# Designing a minibinder for an AraC effector-binding domain

The binder covers a surface of helices, strands and loops on its target, an AraC effector-binding domain-containing protein. Methionine, leucine, valine, proline and tyrosine form nonpolar patches there, interspersed with polar and charged side chains.

Target sequence: MFTKCEIKDKPAQPIMSIRMRTAVQELPNVLGKAFGDVAMAIGQQGQQPGGPPFVAYYNMDMQDLDIEVGFPVAKKLQAKGDVKPGEIPAGKVATTVYTGPYGDGMKEAYEALSKLVEEKGLAPTGVVYEIYFNSPMDTPPEKLQTQIVFPLKG

Starting binder, with 65 residues and three helices: MFFNISEEELEEIVDFFEENEDEFAENGQRDEALIALALVLKAVGKRNSPAYRRLRRLYRRLRRR

Predicted complex (target, then binder):
Amino acid sequence: MFTKCEIKDKPAQPIMSIRMRTAVQELPNVLGKAFGDVAMAIGQQGQQPGGPPFVAYYNMDMQDLDIEVGFPVAKKLQAKGDVKPGEIPAGKVATTVYTGPYGDGMKEAYEALSKLVEEKGLAPTGVVYEIYFNSPMDTPPEKLQTQIVFPLKG
Amino acid sequence: MFFNISEEELEEIVDFFEENEDEFAENGQRDEALIALALVLKAVGKRNSPAYRRLRRLYRRLRRR
């Protein structure tokens, strides 16, 4: 189940994140550590995450994924080791909120977003954000909520 | 996010996650493994192939653990 796909303008969002290259096989080893390292870097500067964690996918090469793992923050912070300050750029996006388990139902949400972008004659940048509103550690799969964001050109 | 992953690449990915399924489930990596498998499911698209059916079964099995 996913919300009606929408085209919106979003403001720039300061973040703290780690940018990395990885094979899909290594994601189980690297994601948890990366989220933990970013959260710790934010906390060591006396701050808290300003919202839910995200992963950005800059490509879909399963053997050389280019990803960014992080949290939004209320203000720009300082770099701490591999954790860097950055920004989700302002601009036009196509977006929806998917409710359900990761995987098959999410694919339909991705297809619907792609179809909307095509129907509107717009062009995606090729980057995809997934924003995880809740955690599988304490949320049943059918209640997981993930926002999917396609940044658009122009 | 619609990329053509070859059957050979898909088989290699599925082999890896099947081989390590118990490790991921038992060592607190289940959710990260599910995110990874979900990414493959989104990228590969629906197809009528043995590797795709293995991927779906593996994903469902790991989700229940």

All structures and binding outcomes here are computed, and only experiments could confirm them. Each candidate is made from the incumbent, the best design so far, and compared with it. Residues belong to the binder unless marked as the target's.

## The helices facing the target

How would a binder carrying Q29R, I35L and V40I fare? Likely worse than the incumbent. In the loop before helix 2, R29 keeps a hydrogen bond to target N29 but loses one to the backbone of target P28. Within the helix, L35 trades target L31 for target Y132, while I40 stays against target V24. No single mutation can be blamed.

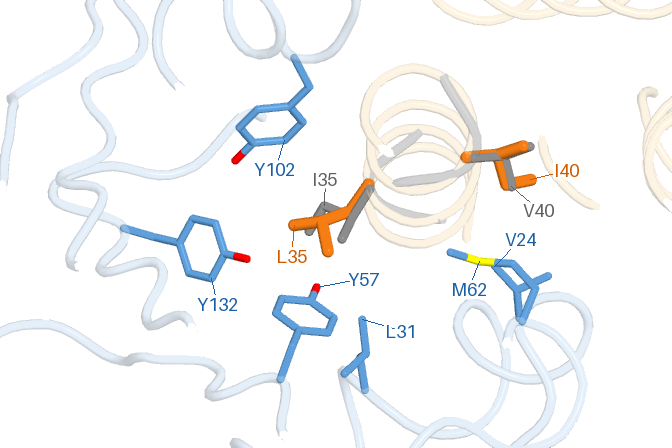
I35L and V40I near target V24, L31, Y102 and Y132, with old side chains gray, new ones orange and target residues blue. Dashes in these pictures mark polar contacts in a single prediction; only those that persist from model to model count as bonds in the text.

Is R56Y, in helix 3, expected to increase affinity? No, little change is expected, and the incumbent stays. A salt bridge to target D104 becomes a hydrogen bond, suggesting that a neutral donor can serve here.

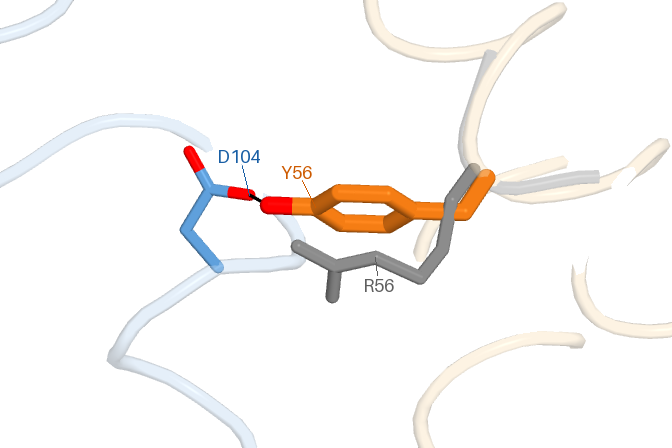
R56Y beside target D104.

What is the predicted consequence of A36F, in helix 2? A steep decline. Alanine rests against target L27, whereas the candidate cannot be placed reliably on the target. The site probably lacks room for a ring.

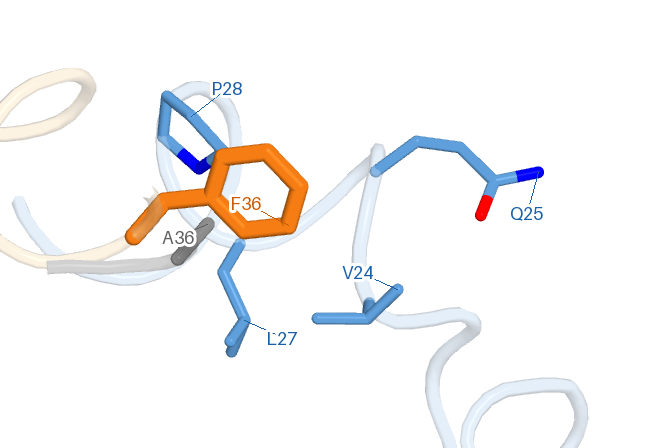
A36F with target V24, Q25, L27 and P28.

Would adopting I13V, in helix 1, improve the binder? No, it is predicted to be a lateral move, so I13 stays. The shorter valine keeps target V24 but loses target M62, which F3 now reaches, perhaps compensating.

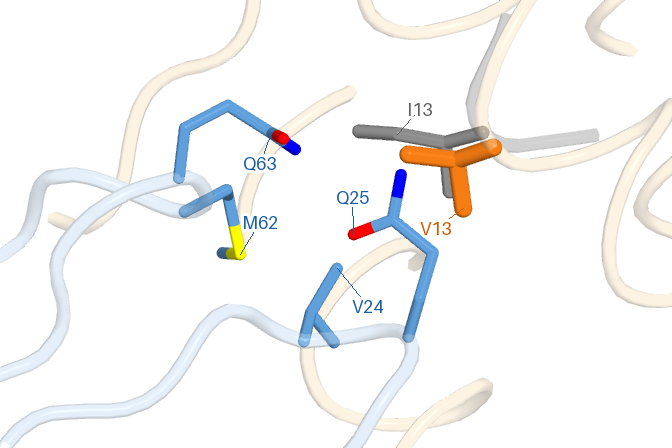
I13V near target V24 and M62.

How would V40L, in helix 2, fare against the incumbent? Likely worse. Leucine retains target V24 and adds target M62, while I13 shifts from target M62 to target Q25. The extra bulk may disturb neighboring side chains more than it helps.

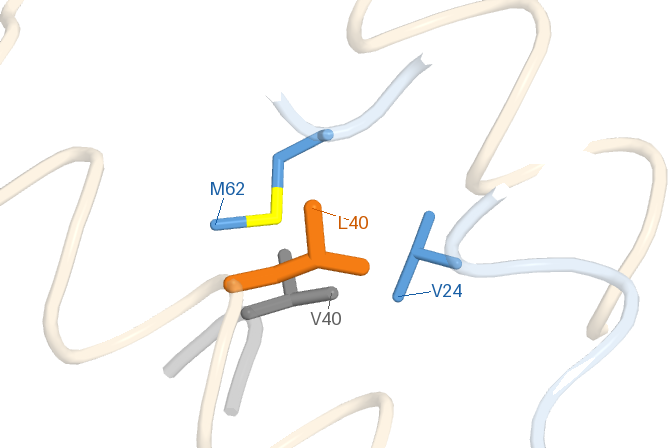
V40L with target V24 and M62.

Are F16L, F17L and F24M together expected to raise affinity? No, a large decrease is expected. The original helix 1 rings cover target V24, Q25 and P28, and without them no dependable binding arrangement emerges. Broad aromatic faces probably suit this patch, though their individual roles remain unresolved.

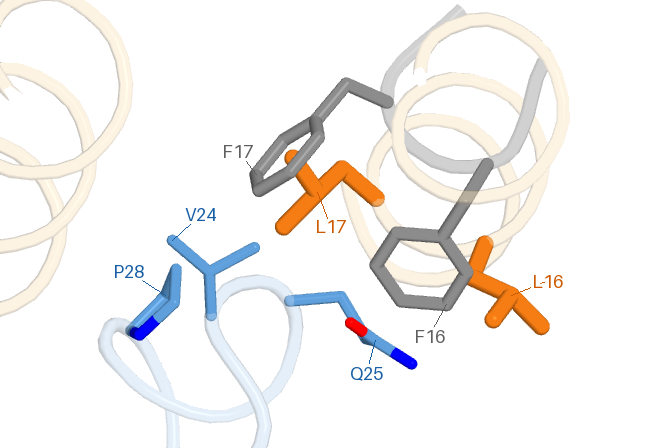
F16L and F17L near target V24, Q25 and P28.

## The start of helix 2 and the amino-terminal region

What do M1V, D31I and E32V do to predicted binding? They weaken it greatly. Originally, terminal M1 touches target V128, while in helix 2, D31 meets target P136 and E32 meets target P28 and L31. The candidate's placement is uncertain. Adjacent beta-branched residues might strain the helix, but the mutations' effects cannot be separated.

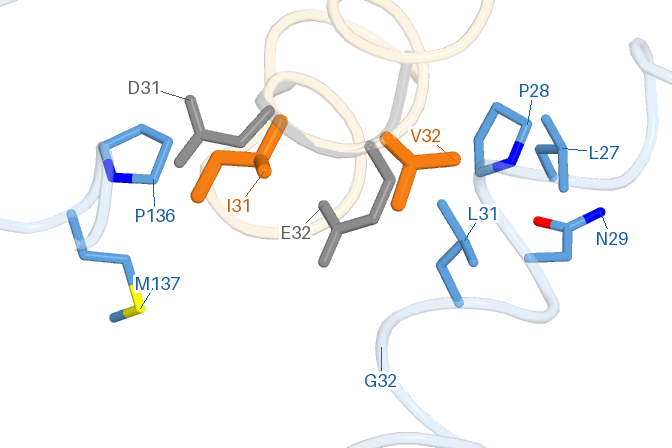
D31I and E32V overlaid on the incumbent's pose, near target P28, L31 and P136.

Would switching to D31K improve the binder? No, a setback is predicted. Like aspartate, lysine lies against target P136, and L34 and L41 gain contacts with target P136 and G103, respectively. These contacts do not explain the decline.

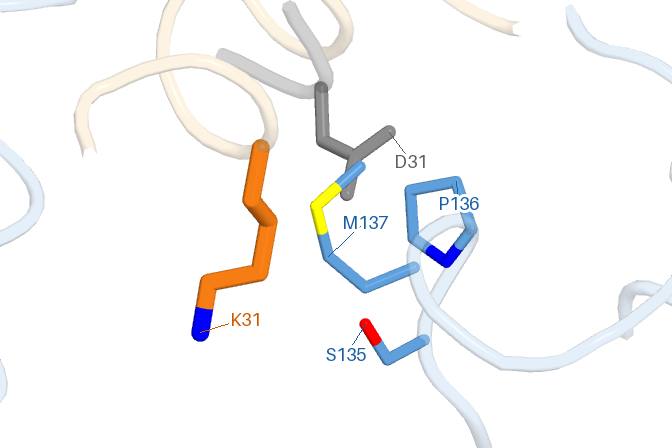
D31K beside target S135, P136 and M137.

How would the binder fare with E9F in helix 1? Likely worse than the incumbent. Phenylalanine removes a negative charge near target D61 and settles against target M62 and Q63. However, I13 loses target M62 and F17 loses target V24, so rearranged packing may outweigh the relief from repulsion.

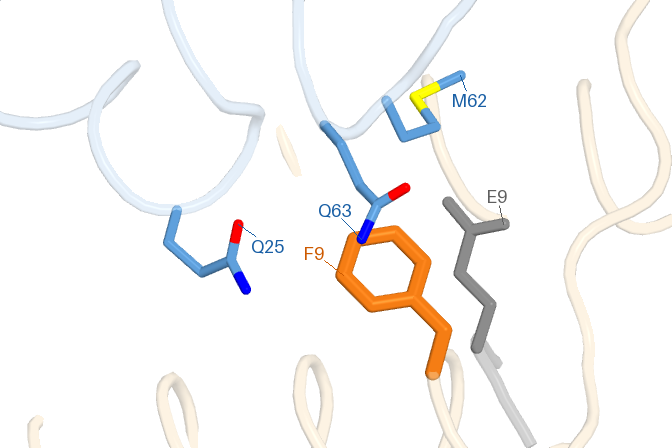
E9F near target Q25, M62 and Q63.

Is D31Q expected to increase affinity? Yes, an increase is expected, and this candidate becomes the incumbent. Where aspartate only touches target P136, glutamine also hydrogen-bonds to target Y102 and S135. Nearby, R30 gains a hydrogen bond to the backbone of target P136 and L34 meets target Y102, although Q29 loses its bond to target P28. A neutral amide, able to donate and accept hydrogen bonds, seems to suit this spot better than aspartate or lysine.

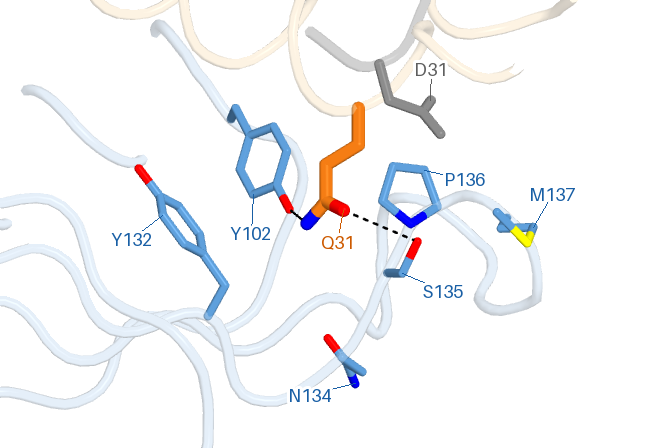
D31Q with target Y102, S135 and P136.

What is the predicted effect of adding I13Q, F16D and L34Y? A severe decline. In the incumbent, I13 touches target V24 and M62, F16 covers target Q25, and L34, in helix 2, meets target Y102 and P136. The candidate has no trustworthy fit. Making helix 1 more polar, crowding position 34, or both could be responsible.

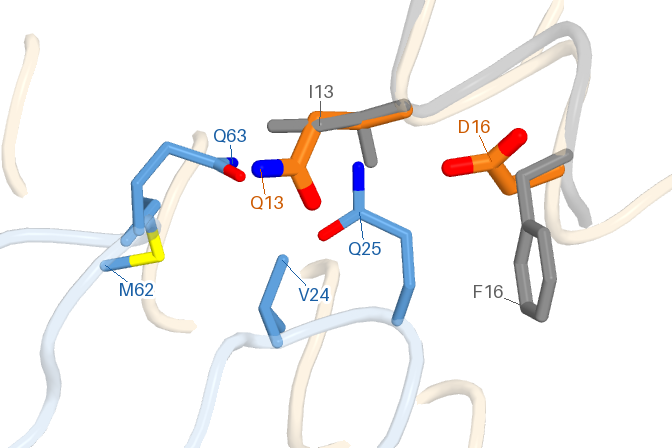
I13Q and F16D overlaid on the incumbent's pose, near target V24, Q25 and M62.

Would E12D, in helix 1, improve on the incumbent? No, the prediction is about level, and E12 stays. Either acid only grazes target Q25, so shortening this peripheral side chain probably matters little.

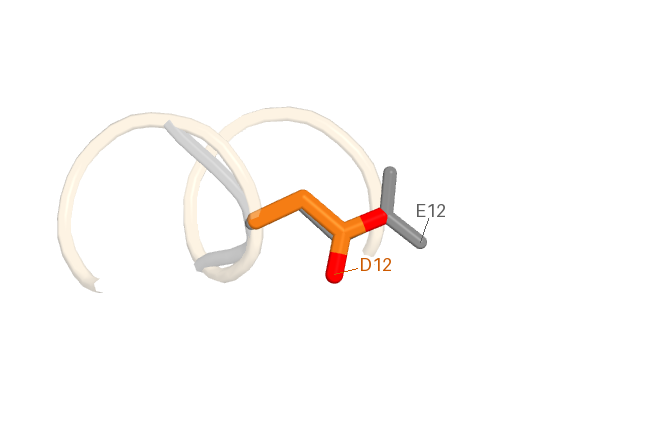
E12D, with no target residue close enough to be drawn.

How would the loop mutation Q29K fare? Likely on par with the incumbent, which is retained. Lysine preserves glutamine's hydrogen bond to target N29, suggesting that either can do this job. Elsewhere, I13 loses target M62 and A36 loses target P28 without evident cost.

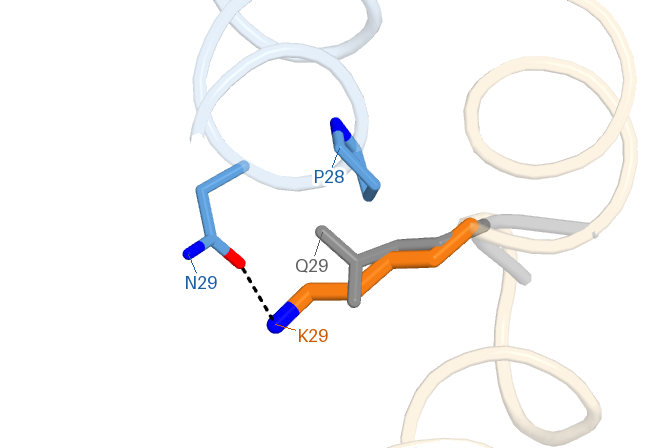
Q29K beside target P28 and N29.

Is M1L, at the amino terminus, expected to raise affinity? No, it is expected to stay about the same, and the incumbent stands. Leucine keeps methionine's contacts with target Y110, V128 and F150 and adds target G126. The similarly sized nonpolar side chains appear interchangeable here.

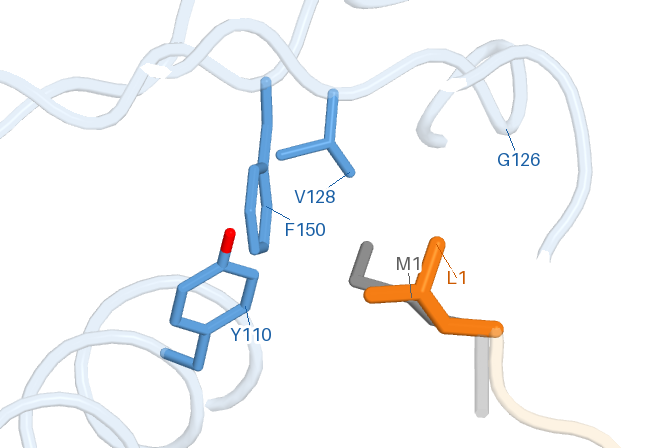
M1L with target Y110, G126, V128 and F150.

What is the predicted consequence of E32G, early in helix 2? Improvement. It joins D31Q in the new incumbent. Glutamate presses against target P28, L31 and G32, whereas glycine only skims that helix. Q29 now meets target P28, L41 touches target G103, and Y59 hydrogen-bonds to the backbone of target G103, though Q31 loses target S135. Removing a charged side chain from a largely nonpolar surface may let the binder seat better.

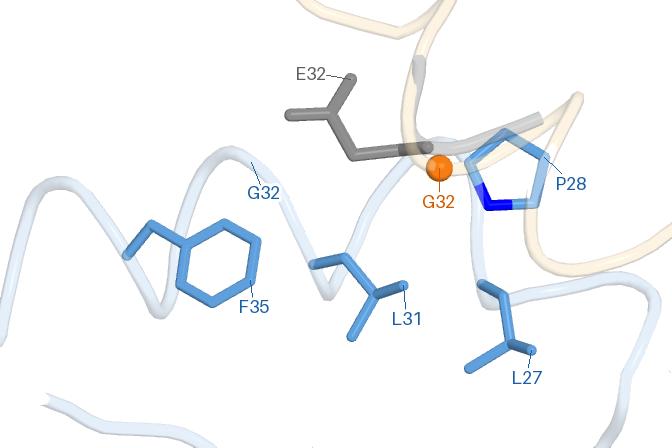
E32G near target L27, P28, L31 and G32.

## The chain ends and the middle of helix 2

Would adopting M1L, Q29K and R63Q together improve the binder? Yes, an improvement is predicted, and all three carry forward. In the outgoing incumbent, M1 merely brushes target M60, whereas L1 rests on target V128 and F150. K29 keeps target P28 and N29. Near the end of helix 3, Q63 retains target P101 and P141 but gives up arginine's salt bridge to target D104, which R60 takes over. V44 gains a backbone hydrogen bond to target K107, although R47 brings a like charge near that lysine.

M1L and Q29K each make little difference alone, but those comparisons precede E32G, and R63Q is never isolated. The credit belongs to the combination.

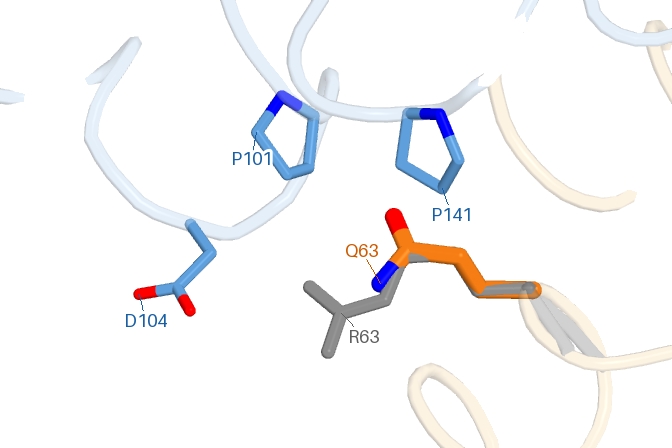
R63Q with target P101, D104 and P141.

How would a binder carrying L1I, L39S and Q63R fare? Likely far worse than the incumbent. In the middle of helix 2, L39 nestles among target Y57, M60, M62 and L65. Serine hydrogen-bonds to target Y57 but keeps packing only against target M62. I1 loses target V128, R63 regains its salt bridge to target D104, and K42 and Y59 lose backbone hydrogen bonds. Underfilling the hydrophobic pocket is a plausible cause, though L39S is not tested alone.

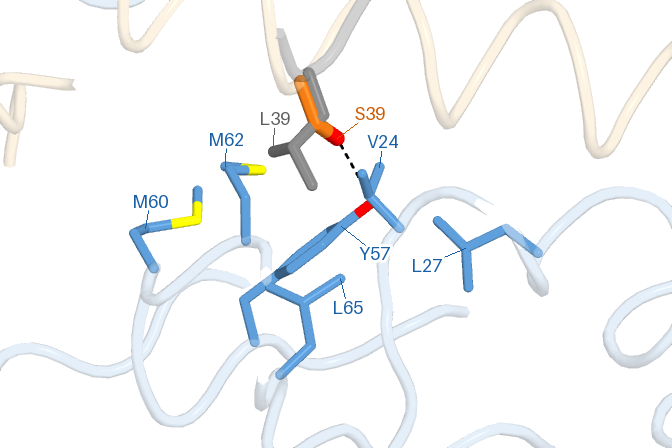
L39S among target Y57, M60, M62 and L65.

## The whole interface

The best design carries M1L, Q29K, D31Q, E32G and R63Q. It is predicted to bind far better than the start, with a confidently modelled interface.

Final sequence: LFFNISEEELEEIVDFFEENEDEFAENGKRQGALIALALVLKAVGKRNSPAYRRLRRLYRRLQRR

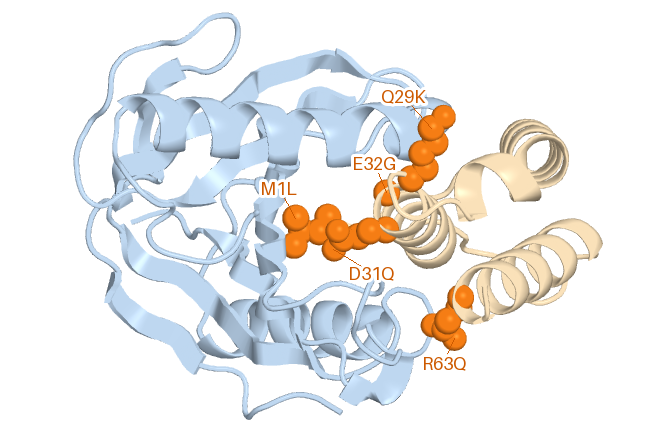
The final complex, with the target pale blue, the binder pale orange and side chains that differ from the start as orange spheres.

The predictions favor a nonpolar face on helix 2, with leucine at 39 in the target's methionine-lined pocket, isoleucine at 35 and valine at 40. Small residues are preferred against the target helix bearing L27 and P28: glycine at 32 and alanine at 36. The phenylalanines at 16, 17 and 24 are favored as a group, while a nonpolar residue at 1 covers target V128 and F150.

Around this core, the favored design has a neutral amide at 31 for target Y102, a hydrogen-bond donor at 29 for target N29, K42 paired with target E130, and helix 3 partners for target D104. The predictions argue against extra bulk at 36 or 40, phenylalanine at 9 and lysine at 31. Less directly, because the evidence comes from combined mutations, they also discourage polar replacements at 13, 16 and 39.